# An antibody Fv against a cytochrome c oxidase subunit

The target was a subunit of cytochrome c oxidase from Ditrysia, the group containing most moths and butterflies. The site was a pair of helical stretches and the loop between them.

Target sequence, possibly a single domain: MPEMIKSPADIKTAPFDPRFPNQNQTRYCYSSYLDFHRCQKVRGEKYEPCYYFQRCFKSLCPNEWVEKWDSQRAEGTFAGRI

Starting Fv: VH: DVQLQESGPGLVKPSQSLSLTCSVTGYSNTTLVIYNWIRQFPGNKLEWMGYIYGDGYTVYNPSLKNRVSITRDTSKNQFFLKLNSVTAEDTARYYCTRLDLSKEYWGQGTLVTVSA VL: DIVMTQSQKFMSTSVGDRVSITCKASQNIDKALAWYQQKPGQSPKLLIYSASKRETGVPDRFTGSGSGTDFTLTINNMKSEDLADYFCQQQYSSPFTFGAGTKLELK

Backbone model:
Amino acid sequence: MPEMIKSPADIKTAPFDPRFPNQNQTRYCYSSYLDFHRCQKVRGEKYEPCYYFQRCFKSLCPNEWVEKWDSQRAEGTFAGRI
Amino acid sequence: DVQLQESGPGLVKPSQSLSLTCSVTGYSNTTLVIYNWIRQFPGNKLEWMGYIYGDGYTVYNPSLKNRVSITRDTSKNQFFLKLNSVTAEDTARYYCTRLDLSKEYWGQGTLVTVSA
Amino acid sequence: DIVMTQSQKFMSTSVGDRVSITCKASQNIDKALAWYQQKPGQSPKLLIYSASKRETGVPDRFTGSGSGTDFTLTINNMKSEDLADYFCQQQYSSPFTFGAGTKLELK
């Protein structure tokens, strides 16, 4: 399986990835990323409770996924609903 | 819609522990949920005591000097406040609250009196 | 802790008036400020979050303004049901402290 990039459409049926042996961690990673940005959109960038979700996704997500999603949000191509 | 109800003893003796339950009823389909405990003293002063996230992570007001714990029972849709070593200064009306991403819900509050 | 100061404990007003309630933070809290209304015998009700955003169901006669350290809740066209205590709360850094409140009364 050469594809190591997880798309939002595949989140619940993601294939096994030996770098992420717990599929619940992958779902937690993505949901935490969404929750952080949803929280900031509604409550503002300086609303402290949002940053719990940032701590969660930084601990659960591979850096390259976060960098990809950050780039997609900046370009307007991110698939997740925020 | 979500409804919150606080319950527990209304009278607690000094040096004992105060234990309250927040019961949550009604429909909620949200992933971003924060529950708070907030108290209101005689004279109307409000104090945030702490909150618990949907996954159980907690943050507490340091002014409570580690006397406070907030826990939950997801099977009963309840969360709890425990405050140890109470004094008369802990006499207050205790509220539980729920923050969904788009809406904040409050219980009606329960009065707790700390008296010998 | 961040101290939130509501310098006026009581304000006298009349139906139809424009009322402004102020709140000052002891340090910059950006826009992380909420306003609550509390009527006698009731729990507090969120009116404004993020300094200026109205909660669902709050009439548009309630407006919030300010950023940094100085914040204002304005009630345009004051109604009798608006007679209540009003509290600000900072949500920038725990512990999330409240102001002491401002009580609106009829003249």

Numbering runs sequentially along each chain. Binder residues are marked VH or VL, and all others belong to the target. The site ran from about D35 to R55, with the loop at G44 to Y47. Every structure and binding effect described here is a computed prediction, not a measurement.

A script chose the swaps, several at a time, and applied them to the running best.

## CDR-H2 and the ring of target P49

The first design combined VH Y53F and L99E with VL Y49R and S50L. VH Y53 had hydrogen-bonded to the P49 backbone and packed on target Y52 and F53, while VH L99 lay against Y47. VL Y49 had covered V42 and R43, and VL S50 bonded to the R43 backbone.

It came out behind the start in the prediction. VH E99 gained a salt bridge to R43, but the pose shifted and both backbone bonds disappeared. VL R49 also put a positive charge beside R43, a possible source of repulsion.

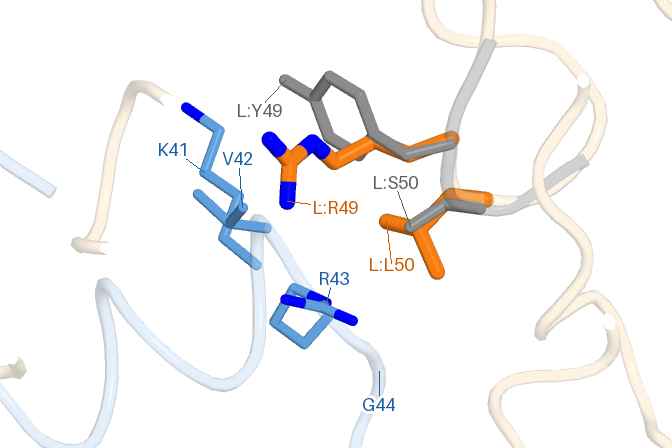
VL S50L and Y49R near target V42 and R43, with old side chains gray, new ones orange and target residues blue. Throughout, dashed lines are the polar contacts of just the one model drawn; the description keeps to bonds found in a majority of the models.

Next came VH Y51R and Y53S with VL K53I and Y92H. The two VH tyrosines had met P49, VL K53 had bonded to the backbone of K41 and V42, and VL Y92 had rested on K46.

The prediction put this design far behind, with no reliable pose. Removing two rings around the proline may have cost too much packing, though no swap could be singled out.

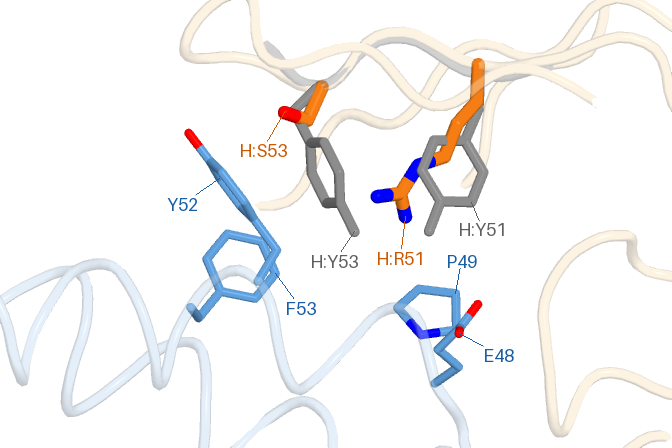
VH Y53S and Y51R with target E48, P49, Y52 and F53.

Another design joined VH Y53F, removing the hydroxyl from the ring beside P49, to VL Y92T and F96K. Those VL rings had packed on K46 and on E48 and P49, respectively.

This one fell behind in the prediction. In a shifted pose, VH F53 packed only on P49, VL T92 grazed K46, and VL K96 found no stable partner. A lysine seemed a poor substitute for the ring, even with acidic E48 nearby.

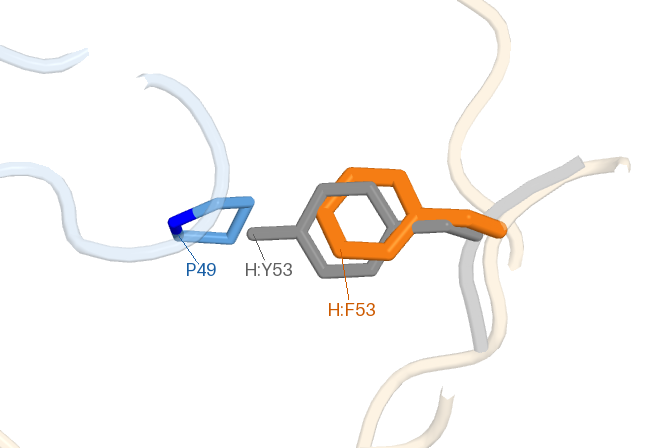
VH Y53F beside target P49.

VH Y53F then appeared with VH I34Y and VL I29V. VH I34 had only brushed P49, and VL I29 had no lasting contact.

The design came out ahead in the prediction and became the running best. VH Y34 hydrogen-bonded to Y47 and packed on P49, while VH F53 covered target P49, Y52 and F53. The longer reach of VH Y34 is a plausible explanation, although it was not tested alone. The original VH Y53 backbone bond was evidently dispensable here.

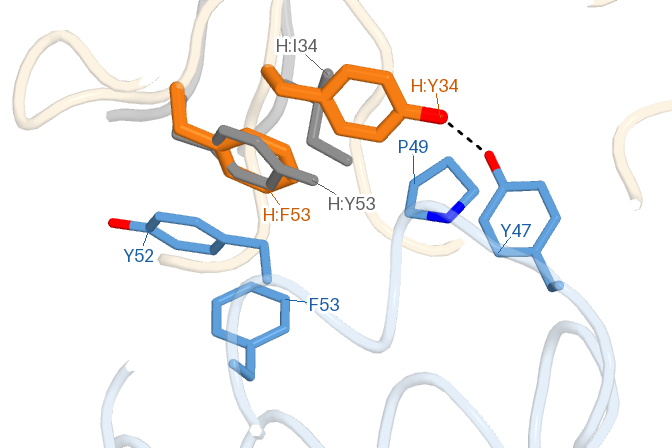
VH Y53F and I34Y among target Y47, P49, Y52 and F53.

## Target Y52, R55 and the loop

VH Y57R was tried with VL S50T and S93N. VH Y57 had packed on Y52 and R55, VL S50 had bonded to the backbone of V42 and R43, and VL S93 had skimmed E48.

It landed far behind the running best in the prediction and had no dependable pose. Trading a ring for a positive charge next to R55 may have contributed.

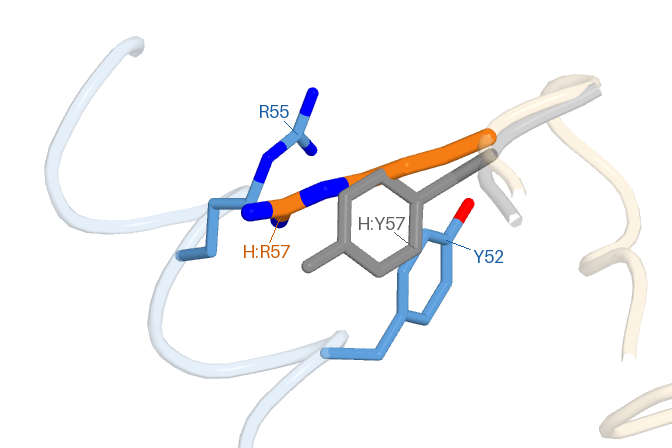
VH Y57R near target Y52 and R55.

The following design changed that same tyrosine with VH Y57T, adding VH L32V and VL F96R. VH L32 had lain against target D35 and F53, and VL F96 against E48 and P49.

It too came out far behind in the prediction, without a trustworthy pose. Two aromatic contacts had been removed together, so either could have mattered.

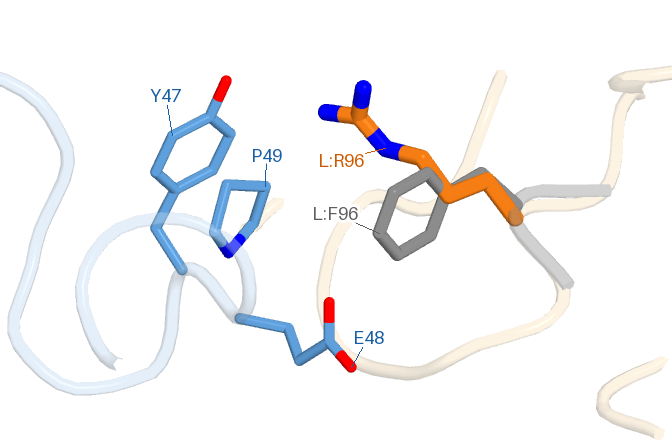
VL F96R with target Y47, E48 and P49.

VH T30S, VH L99V and VL E55Y altered residues with little direct involvement. VH L99 had just grazed R43 and Y47, and the others made no consistent contact.

In the prediction this design moved ahead, and all three swaps were kept. The new side chains were no more engaged than the old. Nearby, VH D100 gained a backbone hydrogen bond to R43 and VH L32 moved from D35 to C39, while some other packing was lost. The contacts did not clearly explain the gain.

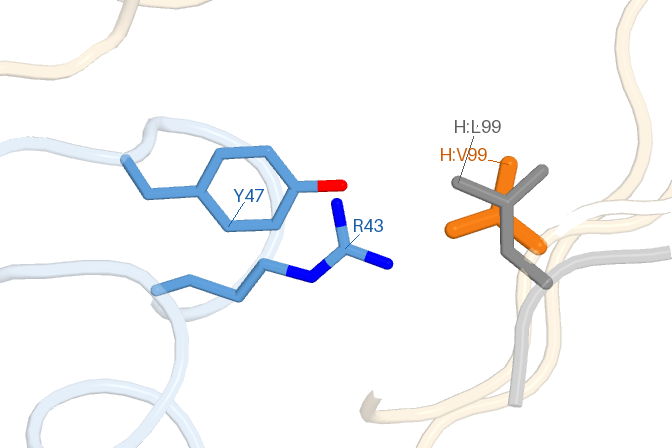
VH L99V near target R43 and Y47.

Then came VH T31S, VH Y57Q and VL A32Y. VH T31 had lightly touched target D35 and F53, VH Y57 had packed on Y52 and R55, and VL A32 had brushed K46 and Y47.

The design finished behind in the prediction. VL Y32 packed along the loop and bonded to the E45 and K46 backbone, and VH S31 bonded to D35. However, VH Q57 hardly reached R55, and VL Q91 lost its backbone bond to E48. Those losses may have outweighed the new contacts.

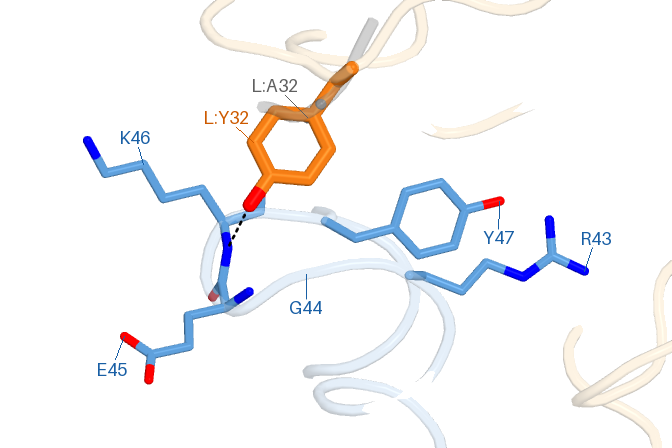
VL A32Y along the target stretch from R43 to Y47.

## The helical surfaces at target C39 and F53

One design carried VH L32W, D55Y and V99E with VL Y92S. VH L32 had packed on target C39 and F53, and VH D55 had bonded to Y52 and formed a salt bridge with R55. VH V99 had sat loosely by R43 and Y47, and VL Y92 on K46.

The prediction placed it behind. The pose moved, VL S92 bonded to the K46 backbone, and VH E99 bonded to Y47 while VH Y34 lost its own bond there. VH W32 kept only target F53, and VH Y55 packed on P18 instead of its former partners. Disturbing the VH contacts with Y47 and R55 may have been costly.

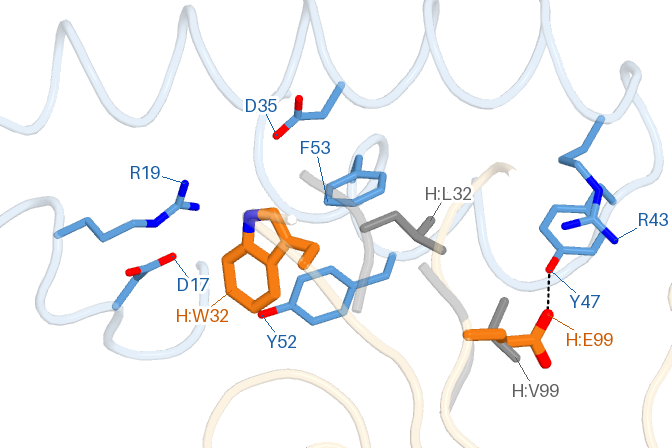
VH L32W and V99E with target residues including D35, R43, Y47 and F53.

VH F53L went in with VL Y49W, S94W and F96K. VH F53 had packed on P49 and Y52, VL Y49 on R43, and VL F96 on E48 and P49. VL S94 had hydrogen-bonded to E48.

This design dropped far behind in the prediction. Both tryptophans made contact, but VH L53 kept only Y52 and VL K96 again had no steady partner. Losing two contacts with P49 is a likely reason, since proline packs well against aromatic faces.

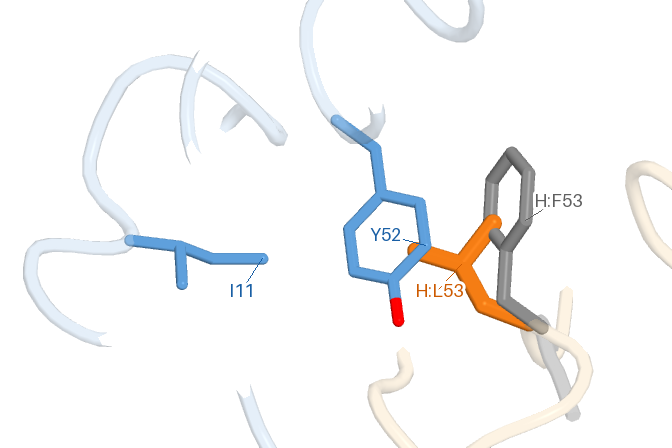
VH F53L with target I11 and Y52.

The next swaps were VH T31W, L32A and L101N. VH T31 had been marginal, VH L32 had packed on target C39 and F53, and VH L101 on C39 and V42, with a backbone bond to R43.

The design came out about level in the prediction, so the running best stayed. VH W31 made no stable contact, VH A32 still met target F53, and VH N101 retained C39 and the backbone bond. Neither leucine appeared essential.

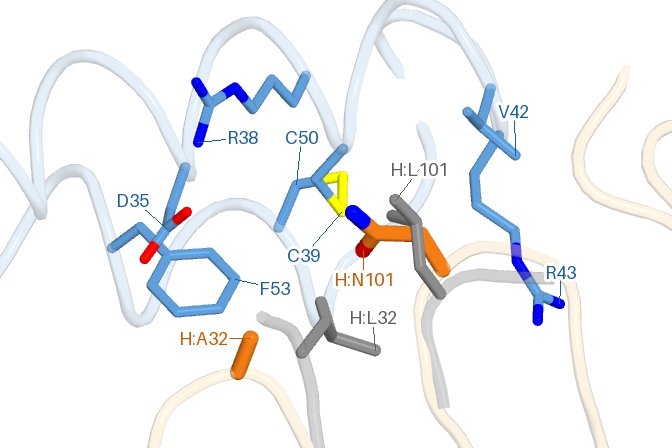
VH L101N and L32A near target C39, V42, R43 and F53.

VH Y51F and D55E were combined with VL Y92N. VH Y51 had only skimmed E48 and P49, VH D55 had engaged Y52 and R55, and VL Y92 had packed on K46.

The prediction was essentially unchanged, and the swaps were not kept. VH F51 and E55 made little or no contact, while VL N92 bonded to the K46 backbone. That bond may have offset the losses, or the VH D55 contacts may have counted for little.

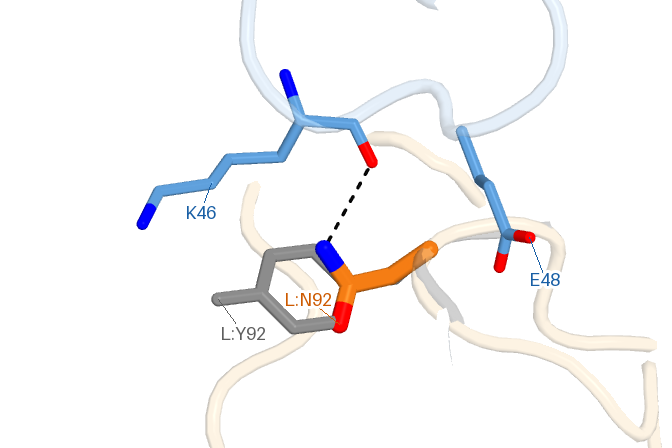
VL Y92N beside target K46 and E48.

## CDR-L3 and the surroundings of target R43

A further design held VH Y34R with VL A32R, S50K and Q91V. VH Y34 had engaged Y47 and P49, VL A32 had brushed the loop, and VL S50 had bonded to the V42 and R43 backbone. VL Q91 had packed on Y47 and paired backbones with E48.

It came out far behind in the prediction, and no convincing pose emerged. Three added positive charges facing a site that includes R43 and K46 may have been repelled, or simply too bulky.

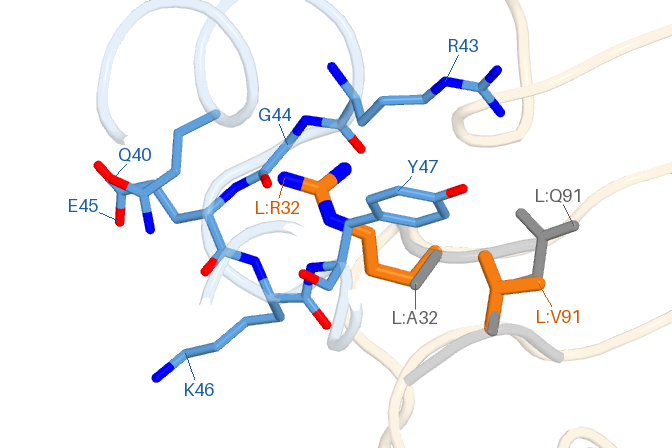
VL Q91V and A32R near target R43, K46 and Y47.

VH D100E and K103G were tried with VL Q91E and Y92S. VH D100 had bonded to R43 through its backbone, and VH K103 had grazed that arginine. VL Q91 had met Y47 and E48, and VL Y92 had met K46.

This design came out ahead in the prediction and took over as the running best. The pose shifted, with VL E91 adding a salt bridge to R43 and VL S92 a bond to the K46 backbone. VL D30 bonded to the E45 backbone and VH Y51 to E48, while VL S50 and K53 each lost a backbone bond. Adding an acid and removing a lysine near R43 probably improved the charge match. VL Y92S had also appeared in a design that fell behind, so it did not guarantee a gain.

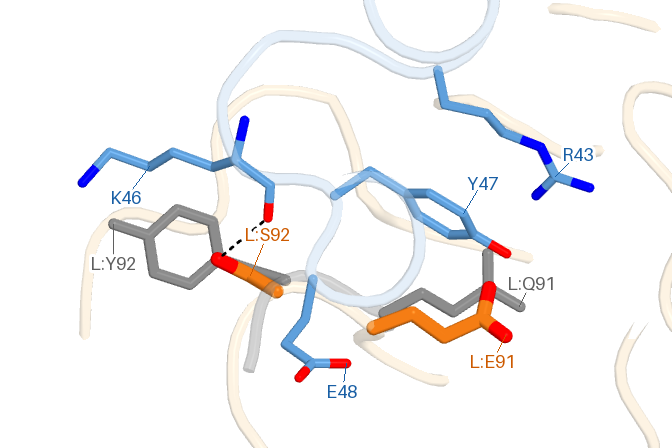
VL Q91E and Y92S with target R43, K46, Y47 and E48.

Next were VH S102K, VL S50N and VL E91D. VH S102 had sat at the edge of V42 and R43, VL S50 had bonded to the V42 backbone, and VL E91 had formed the R43 salt bridge.

The prediction showed a near tie, leaving the running best in place. In a shifted pose, the shorter VL D91 lost the salt bridge but kept Y47 and E48. VH K102 packed on V42, and VL N50 kept its bond while adding packing on R43. These gains may have compensated, so the bridge could not be called essential.

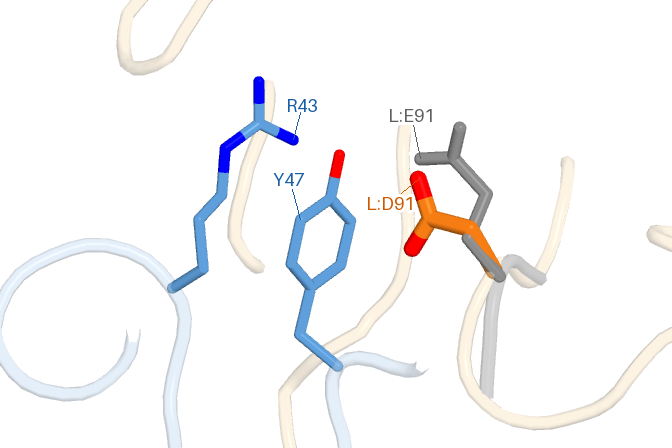
VL E91D near target R43 and Y47.

VH S28V, F53W and E100I came with VL D30S. VH S28 had no regular contact, VH F53 had packed on P49 and Y52, and VH E100 had bonded to R43 through its backbone. VL D30 had bonded to the E45 backbone and packed on K46.

This design came out neither ahead nor behind in the prediction and was not kept. VH W53 also reached target F53, while VL S30 lost the E45 bond. VH I100 preserved the backbone bond, which suggests that it did not need an acidic side chain.

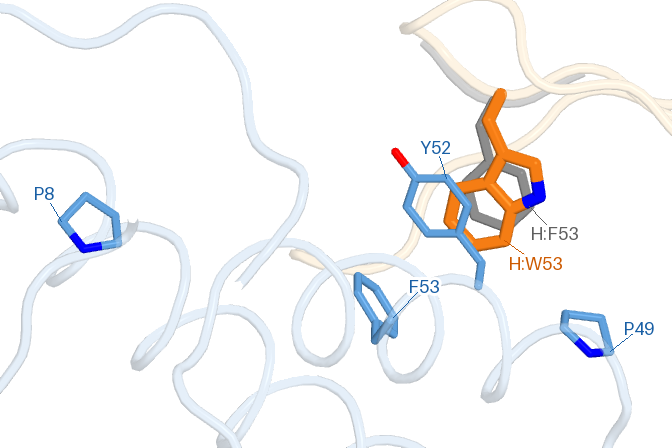
VH F53W with target P8, P49, Y52 and F53.

## The whole interface

The overall best carried VH T30S, I34Y, Y53F, L99V, D100E and K103G, plus VL I29V, E55Y, Q91E and Y92S. It came out far ahead of the start in the prediction, with a confidently modelled interface.

Its sequence: VH: DVQLQESGPGLVKPSQSLSLTCSVTGYSNSTLVYYNWIRQFPGNKLEWMGYIFGDGYTVYNPSLKNRVSITRDTSKNQFFLKLNSVTAEDTARYYCTRVELSGEYWGQGTLVTVSA VL: DIVMTQSQKFMSTSVGDRVSITCKASQNVDKALAWYQQKPGQSPKLLIYSASKRYTGVPDRFTGSGSGTDFTLTINNMKSEDLADYFCQQESSSPFTFGAGTKLELK

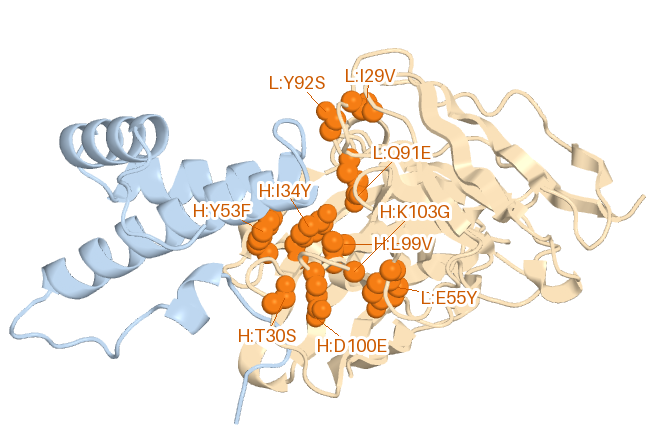
The final complex, with the target pale blue, the binder pale orange and side chains that differ from the start as orange spheres.

Although no swap was tested alone, the predictions favored aromatic rings around target P49 and Y52. That meant tyrosine at VH 34, which also bonded to Y47, a ring at VH 53, tyrosine at VH 57 and phenylalanine at VL 96. Every design that put a non-aromatic residue in place of one of these rings fell behind.

Near R43 and the loop, the predictions favored an acid at VL 91 and small polar side chains at VL 50 and 92 that could bond to the target backbone. Serine or asparagine served at both, whereas designs with threonine fell behind. VH 32, 100 and 101 looked more forgiving.

The swaps to avoid, by these predictions, were positive charges at VL 96 or VH 57, clusters of them facing R43 and K46, and glutamate at VH 99. Added contacts did not bring a predicted gain in designs that also stripped rings from P49 or Y52.